Mutating a nanobody against a Geoalkalibacter HPt domain-containing protein

Target sequence: MIDLKGALAALEGDRELLQDCLVLLMEDLPLRFEEMRACLAAADLNQVGRIAHTVKGSVAVVGAVSLKKAAIDLEAACEKGQVLEARERFADLWRQWEELCRFLNEENFI

Starting nanobody, numbered sequentially along the chain: EVQLLESGGGEVQPGGSLRLSCAASGFTVSTAYMSWYRQAPGKQREWVSTISRDGSTYYAESVKGRFTISRDNAKNTLYLQMSSLRAEDTAVYYCARRTISRDGGLISIVVDVWGQGTLVTVKP

Modelled complex:
């Protein structure tokens, strides 16, 4: 989920900035997932890996540790050319994103 | 165009005080995350303080209790009141506007406007 203490430390304690980042992340990440889905359907693992690298950076800003790890694992599978693993890692990443959105809504964080 | 202009730097004795100003043009300071950074000789530029859009203030541990960030929205000006100054506070101080970048699909926090800097020297 969110490492709130770690995320706030990285943002100098600025909760307003964290919330703004989370709002933008919720707007942008679905676009990245749709891009990755299309690239996976085309077996373009190089592009999936590049997008996964970007997702890794974006979720790190808000301290989404589990999403960051999932993006790292997807990126690694793509670098190794492991199509079946990449598909599994992408599905896991998407599932964890849905869980994060549910968590943020339940906590009235957004 | 968007500009930040710092002033108020100078030489002070240890334990002294200075007030830095940053006049902004081309945007309204209350709509942005405004920060002070500093860069000592031979060191990397480091964050000092931020005032958020809602007026909340944040400080680096090294300056907490000694420095106060504020703004005057009518004058569109950011301030840094520095007191109990130490030799290690010697640096060029920069006013900065921070924004959330979405370039290339990457969410990141960047400084998109820097001032020219104003030198603060705390004498031995």
């Amino acid at each position: 989920m969110i490492d709130l203490k770690g995320a706030l430390a990285a943002l100098e304690g600025d909760r307003e900035l964290l919330q703004d980042c989370l709002v933008l992340l919720m707007e942008d990440l679905p676009l990245r997932f749709e891009e990755m889905r299309a690239c996976l359907a085309a077996a373009d693992l190089n592009q999936v890996g590049r997008i996964a690298h970007t997702v890794k950076g974006s979720v790190a800003v808000v301290g989404a540790v589990s999403l960051k790890k999932a993006a790292i694992d997807l990126e690694a599978a793509c670098e190794k050319g492991q199509v079946l693993e990449a598909r599994e890692r992408f599905a896991d990443l998407w599932r964890q994103w849905e869980e994060l959105c549910r968590f943020l809504n339940e906590e009235n964080f957004i | 165009e968007v500009q930040l202009l710092e002033s108020g730097g100078g030489e002070v004795q240890p334990g002294g005080s200075l007030r830095l100003s940053c006049a902004a043009s081309g945007f309204t300071v209350s709509t942005a995350y405004m920060s002070w950074y500093r860069q000592a000789p031979g060191k990397q530029r480091e964050w000092v303080s931020t005032i958020s859009r809602d007026g909340s203030t944040y400080y680096a541990e090294s300056v907490k209790g000694r420095f106060t960030i504020s703004r005057d929205n009518a004058k569109n000006t950011l301030y840094l009141q520095m007191s109990s100054l130490r030799a290690e506070d010697t640096a060029v101080y920069y006013c900065a506007r921070r924004t959330i970048s979405r370039d290339g699909g990457l969410i990141s926090i960047v400084v998109d406007v820097w001032g020219q800097g104003t030198l603060v020297t705390v004498k031995p």

All structures and binding effects here are computed, not measured.

The first trial combines Y33T, R53K and L106F in the binder. Y33, in CDR1, rests against target D14, E16 and L17 and hydrogen-bonds to D20 and the E16 backbone. R53, in CDR2, forms salt bridges with target E16 and D20, while L106, in CDR3, meets target T54 and G57. The variant is predicted to underperform the starting design, which remains the incumbent. T33 only grazes the target, K53 loses the E16 bridge, and F106 keeps leucine's partners. Losses around this acidic patch may outweigh new contacts with target L11 and E12.

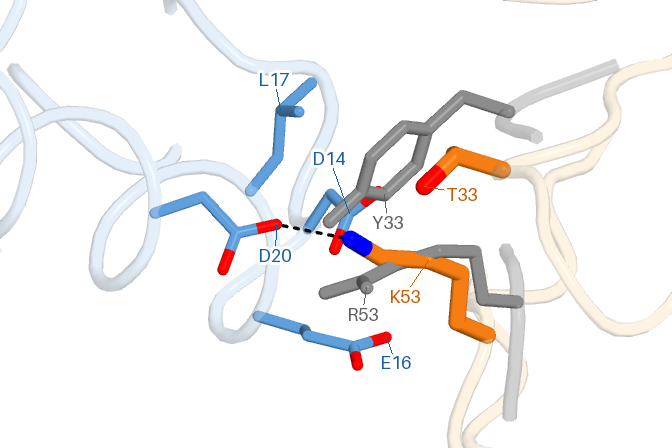
Y33T and R53K beside target D14, E16, L17 and D20, with old side chains gray, new ones orange and target residues blue. Only one of the repeated predictions is pictured each time, with dashes for its possible hydrogen bonds; the text goes by what most predictions agree on, which may be fewer bonds.

Next, I107Y replaces a CDR3 isoleucine that nestles against target L24, L25 and S58, its backbone hydrogen-bonding to S58. Predicted affinity is far lower than the incumbent's. The variant cannot be placed reliably, perhaps because tyrosine is too bulky for this largely nonpolar spot.

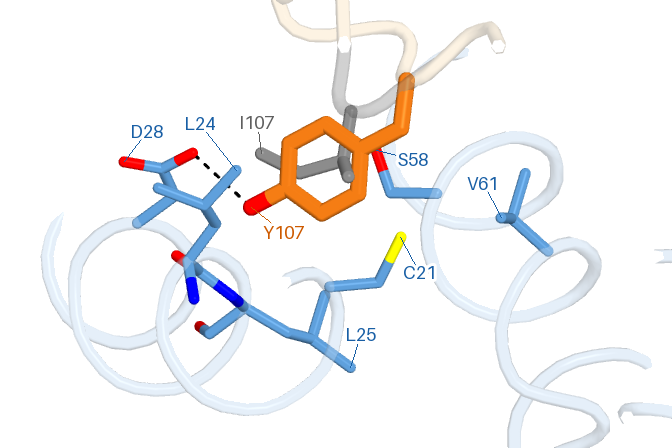
I107Y among target C21, L24, L25, D28, S58 and V61.

The third trial makes Y33K, Y58Q, L106E and V110K. Y33 occupies the acidic patch, Y58 touches target G13 and D14, L106 meets target T54 and G57, and V110 has no steady partner. The modelled interaction is stronger, and this variant becomes the incumbent. K33 forms salt bridges with target D14 and E16 and touches L17, Q58 keeps the D14 contact, E106 keeps leucine's partners, and K110 stays free. Charge pairing plausibly helps, though this trial isolates no single mutation.

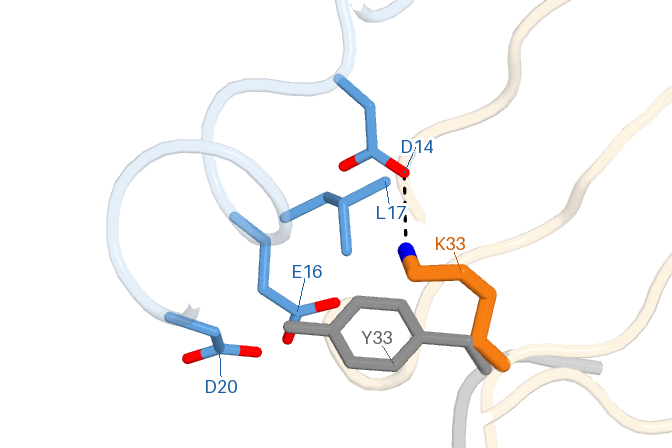
Y33K beside target D14, E16, L17 and D20.

D54Y, Q58I and E106S follow. D54 sits near the like-charged target E16, Q58 touches target D14, and E106 lies against target T54 and G57. With these mutations, predicted affinity decreases sharply. No dependable binding geometry emerges, so contacts cannot show which is responsible.

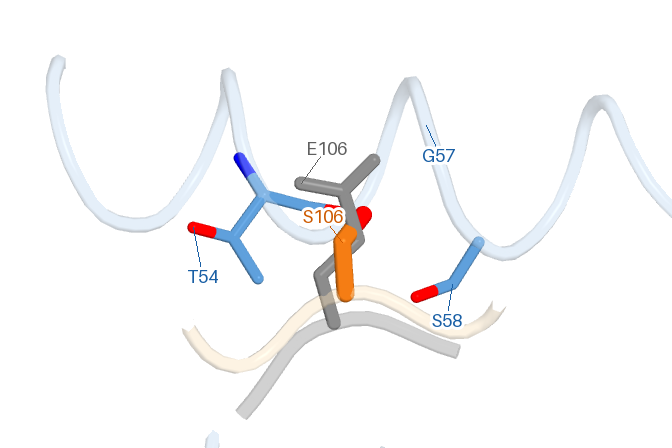
E106S beside target T54, G57 and S58.

T31E changes a CDR1 residue with no lasting target contact. Computationally, this binder compares favorably with the incumbent and replaces it. E31 finds no steady partner either, so direct contacts do not explain the gain.

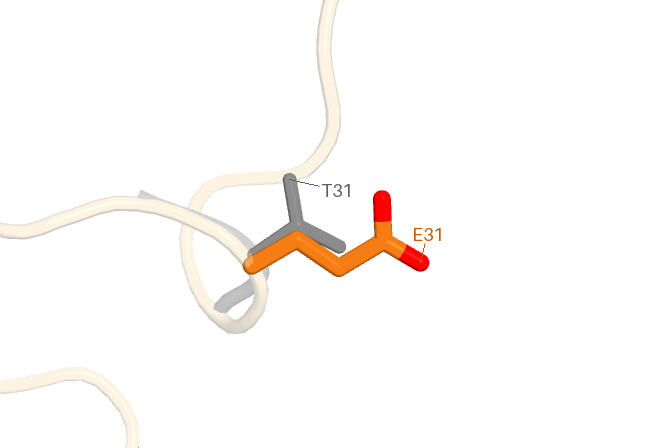
T31E, with no target residue close enough to draw.

The sixth trial joins K33T, R53K, S101Y and E106G. K33 and R53 together bridge to target D14, E16 and D20, S101 has no steady partner, and E106 meets target T54 and G57. Once mutated, the binder is expected to grip far more loosely than the incumbent. Its placement becomes uncertain. Weaker charge pairing is a plausible cause, and glycine may also loosen CDR3.

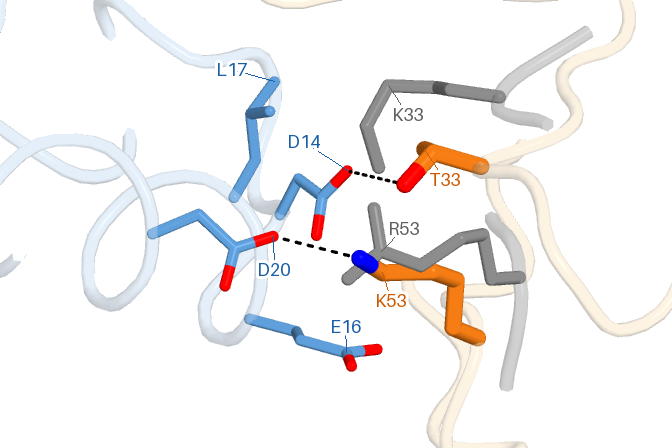
R53K and K33T beside target D14, E16, L17 and D20.

Q58Y returns tyrosine to a CDR2 position where glutamine touches target D14. The binder is predicted to underperform the incumbent. Y58 reaches both G13 and D14 on the target, so lost contact is not the explanation. This lone reversal does suggest that Y58Q contributed to the third trial's gain.

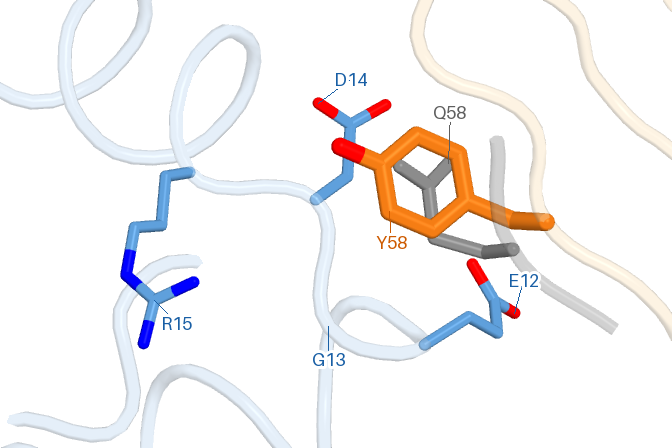
Q58Y beside target E12, G13, D14 and R15.

R102F replaces a CDR3 arginine that lies along target L24 and forms salt bridges with E27 and D28. Computed affinity is much lower than the incumbent's, with no trustworthy bound arrangement. Phenylalanine offers nonpolar surface but no charge, so the salt bridges probably matter.

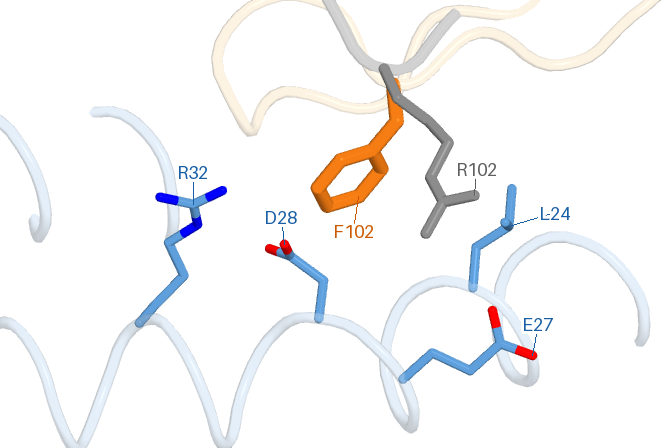
R102F beside target L24, E27, D28 and R32.

The ninth trial makes I100F, R102M and I107N. I100 contacts target L17, D20, C21 and L24, R102 pairs with target E27 and D28, and I107 meets target L24, L25 and S58. The modelled interaction is far weaker than the incumbent's, and the binder finds no clear position. Added bulk, lost charge and a polar amide among leucines could each contribute.

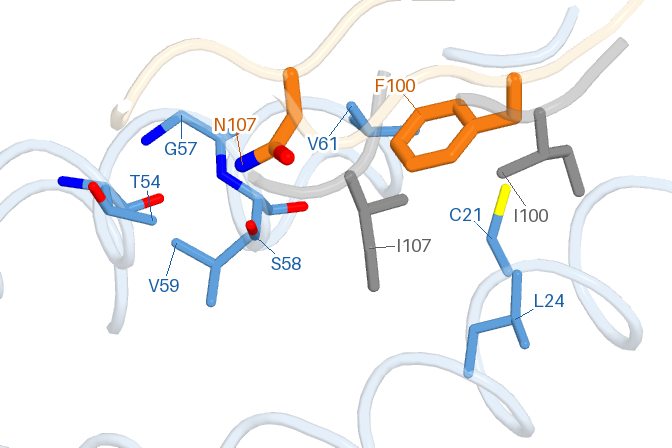
I107N and I100F, overlaid on the incumbent's pose, with target residues including C21, L24, S58 and V61.

K33Y, T50S and R98I come next. K33 bridges to target D14 and E16 and touches L17, while T50 and R98 only brush target D14 and L17, respectively. Predicted affinity increases, making this the incumbent. Y33 lies against target D14, E16 and L17, hydrogen-bonding to D20 and the backbones of E16 and L17. S50 and I98 have no steady partners, but binder D54 and Q58 gain contact with target E16 and G13, respectively. Tyrosine's ring and hydroxyl may suit the patch better than charge alone, although the mutations cannot be credited separately.

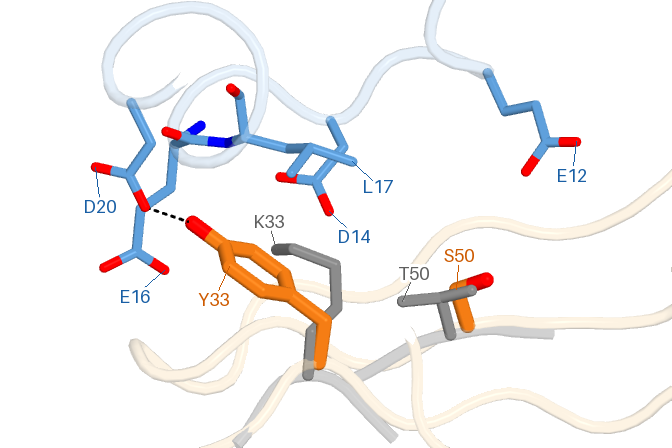
K33Y and T50S beside target E12, D14, E16, L17 and D20.

The eleventh trial combines Y33D, S52T and S108R. Y33 makes the contacts just described, S52 hydrogen-bonds to target D14, and S108 skims target V61. Computationally, the variant compares very unfavorably with the incumbent and yields no reliable complex. Aspartate facing an acidic patch is a likely source of repulsion, though the other mutations may add to the loss.

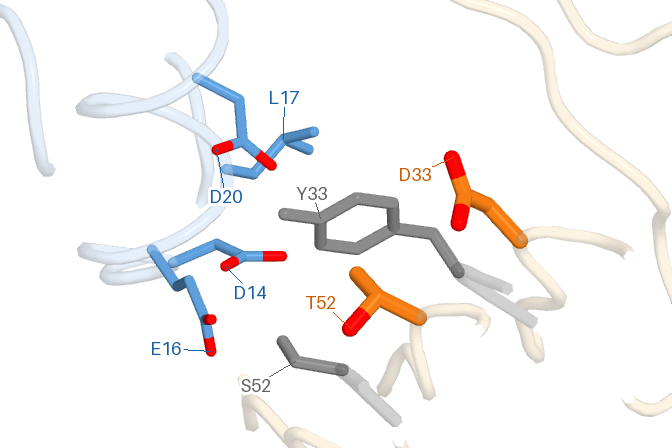
Y33D and S52T beside target D14, E16, L17 and D20.

Then come S50Q, S52R, E106L and S108G. S50 lacks a steady partner, S52 bonds to target D14, E106 meets target T54 and G57, and S108 grazes target V61. The mutated binder is expected to hold much more loosely than the incumbent. Its orientation is unresolved, but arginine may crowd the space where the small S52 fits.

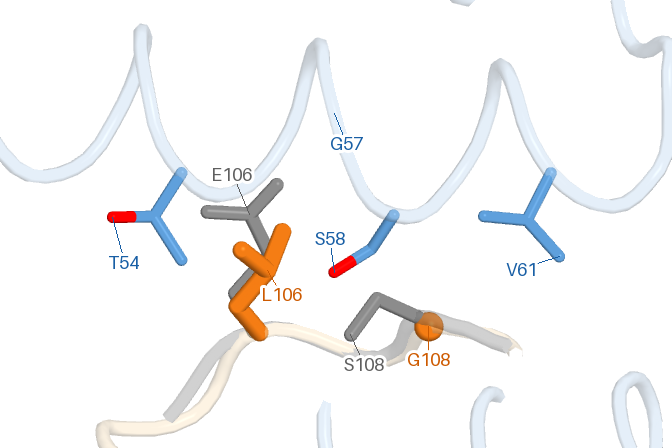
E106L and S108G beside target T54, G57, S58 and V61.

The thirteenth trial makes R102H, G104K, I107L and I109V. R102 engages target L24, E27 and D28, G104 brushes target T54, I107 meets target L24, L25 and S58, and I109 touches target L17 and V61. The binder is predicted to underperform the incumbent. H102 loses arginine's contacts, K104 still only brushes the target, and V109 shifts to target L11. L107 adds target C21 and V61, but that apparently cannot offset the losses.

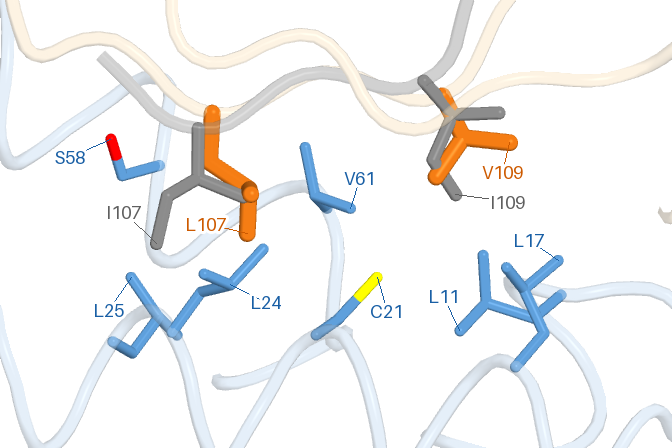
I107L and I109V among target L11, L17, C21, L24, L25, S58 and V61.

G105S alters a CDR3 glycine in faint contact with target R32, T54 and S58. Predicted affinity is lower than the incumbent's. S105 settles against target R32, while binder Y33 and Q58 lose their packing against target D14 and G13, respectively. Even a small side chain here may reshape the loop or tilt the binder.

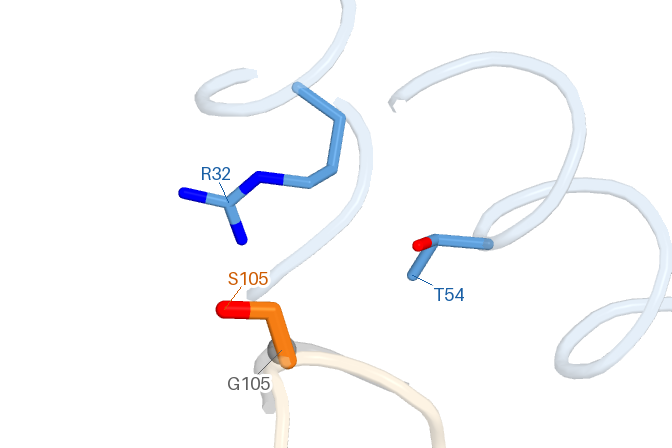
G105S beside target R32 and T54.

The fifteenth trial joins Y33T, R53K and Q58N. Y33 and R53 engage the acidic patch, and Q58 touches target G13 and D14. The modelled interaction is weaker than the incumbent's. T33 makes only a hydrogen bond to target D14, K53 again loses the E16 bridge, and N58 touches target G13 and bonds to the E12 backbone. As in the first trial, shorter side chains seem to cover the patch less well.

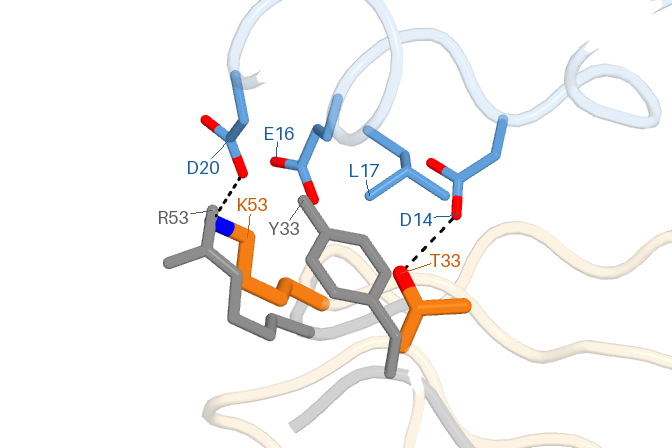
Y33T and R53K beside target D14, E16, L17 and D20.

S108M lengthens a residue that just reaches target V61. Predicted affinity roughly holds, and the incumbent stays. M108 likewise only skims V61, suggesting that this side chain contributes little, and binder Q58 loses its contact with target G13 at no evident cost.

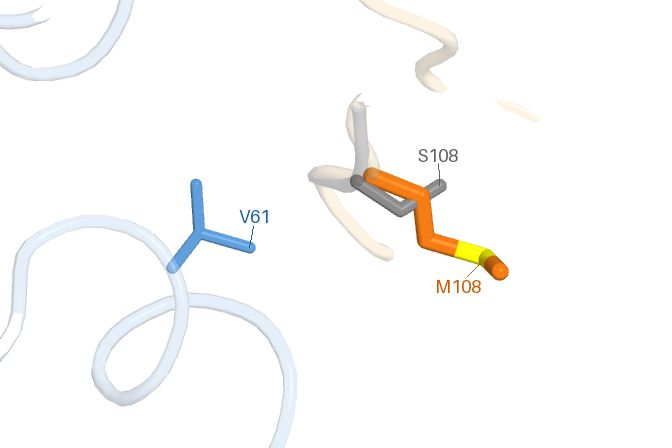
S108M beside target V61.

The best design is therefore the tenth trial's, carrying T31E, T50S, Y58Q, R98I, L106E and V110K. It is predicted to bind far better than the start, with a confidently modelled interface.

Final sequence: EVQLLESGGGEVQPGGSLRLSCAASGFTVSEAYMSWYRQAPGKQREWVSSISRDGSTQYAESVKGRFTISRDNAKNTLYLQMSSLRAEDTAVYYCARITISRDGGEISIKVDVWGQGTLVTVKP

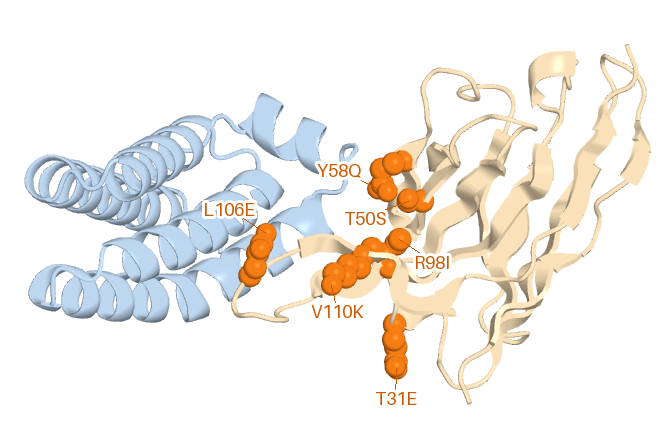
The final complex, with the target pale blue, the binder pale orange and side chains that differ from the start as orange spheres.

The predictions favor a binder that answers the target's acidic D14, E16 and D20 with hydrogen-bond donors and positive charge: tyrosine at 33 (lysine also serves), a small serine at 52 and arginine at 53. Nearby, binder W47 rests against target E12, and glutamine is preferred to tyrosine at 58. In CDR3, they favor isoleucines at 100, 107 and 109 against the target's nonpolar helical surface of L17, C21, L24, L25 and V61, arginine at 102 for target E27 and D28, and glycine at 105. Glutamate at binder position 31 helps without an evident contact.

They most directly disfavor tyrosine at 107, phenylalanine at 102 and serine at 105. Combined mutations also caution against threonine or aspartate at 33, larger residues at 52, lysine at 53 and other replacements for the charged arginine at 102.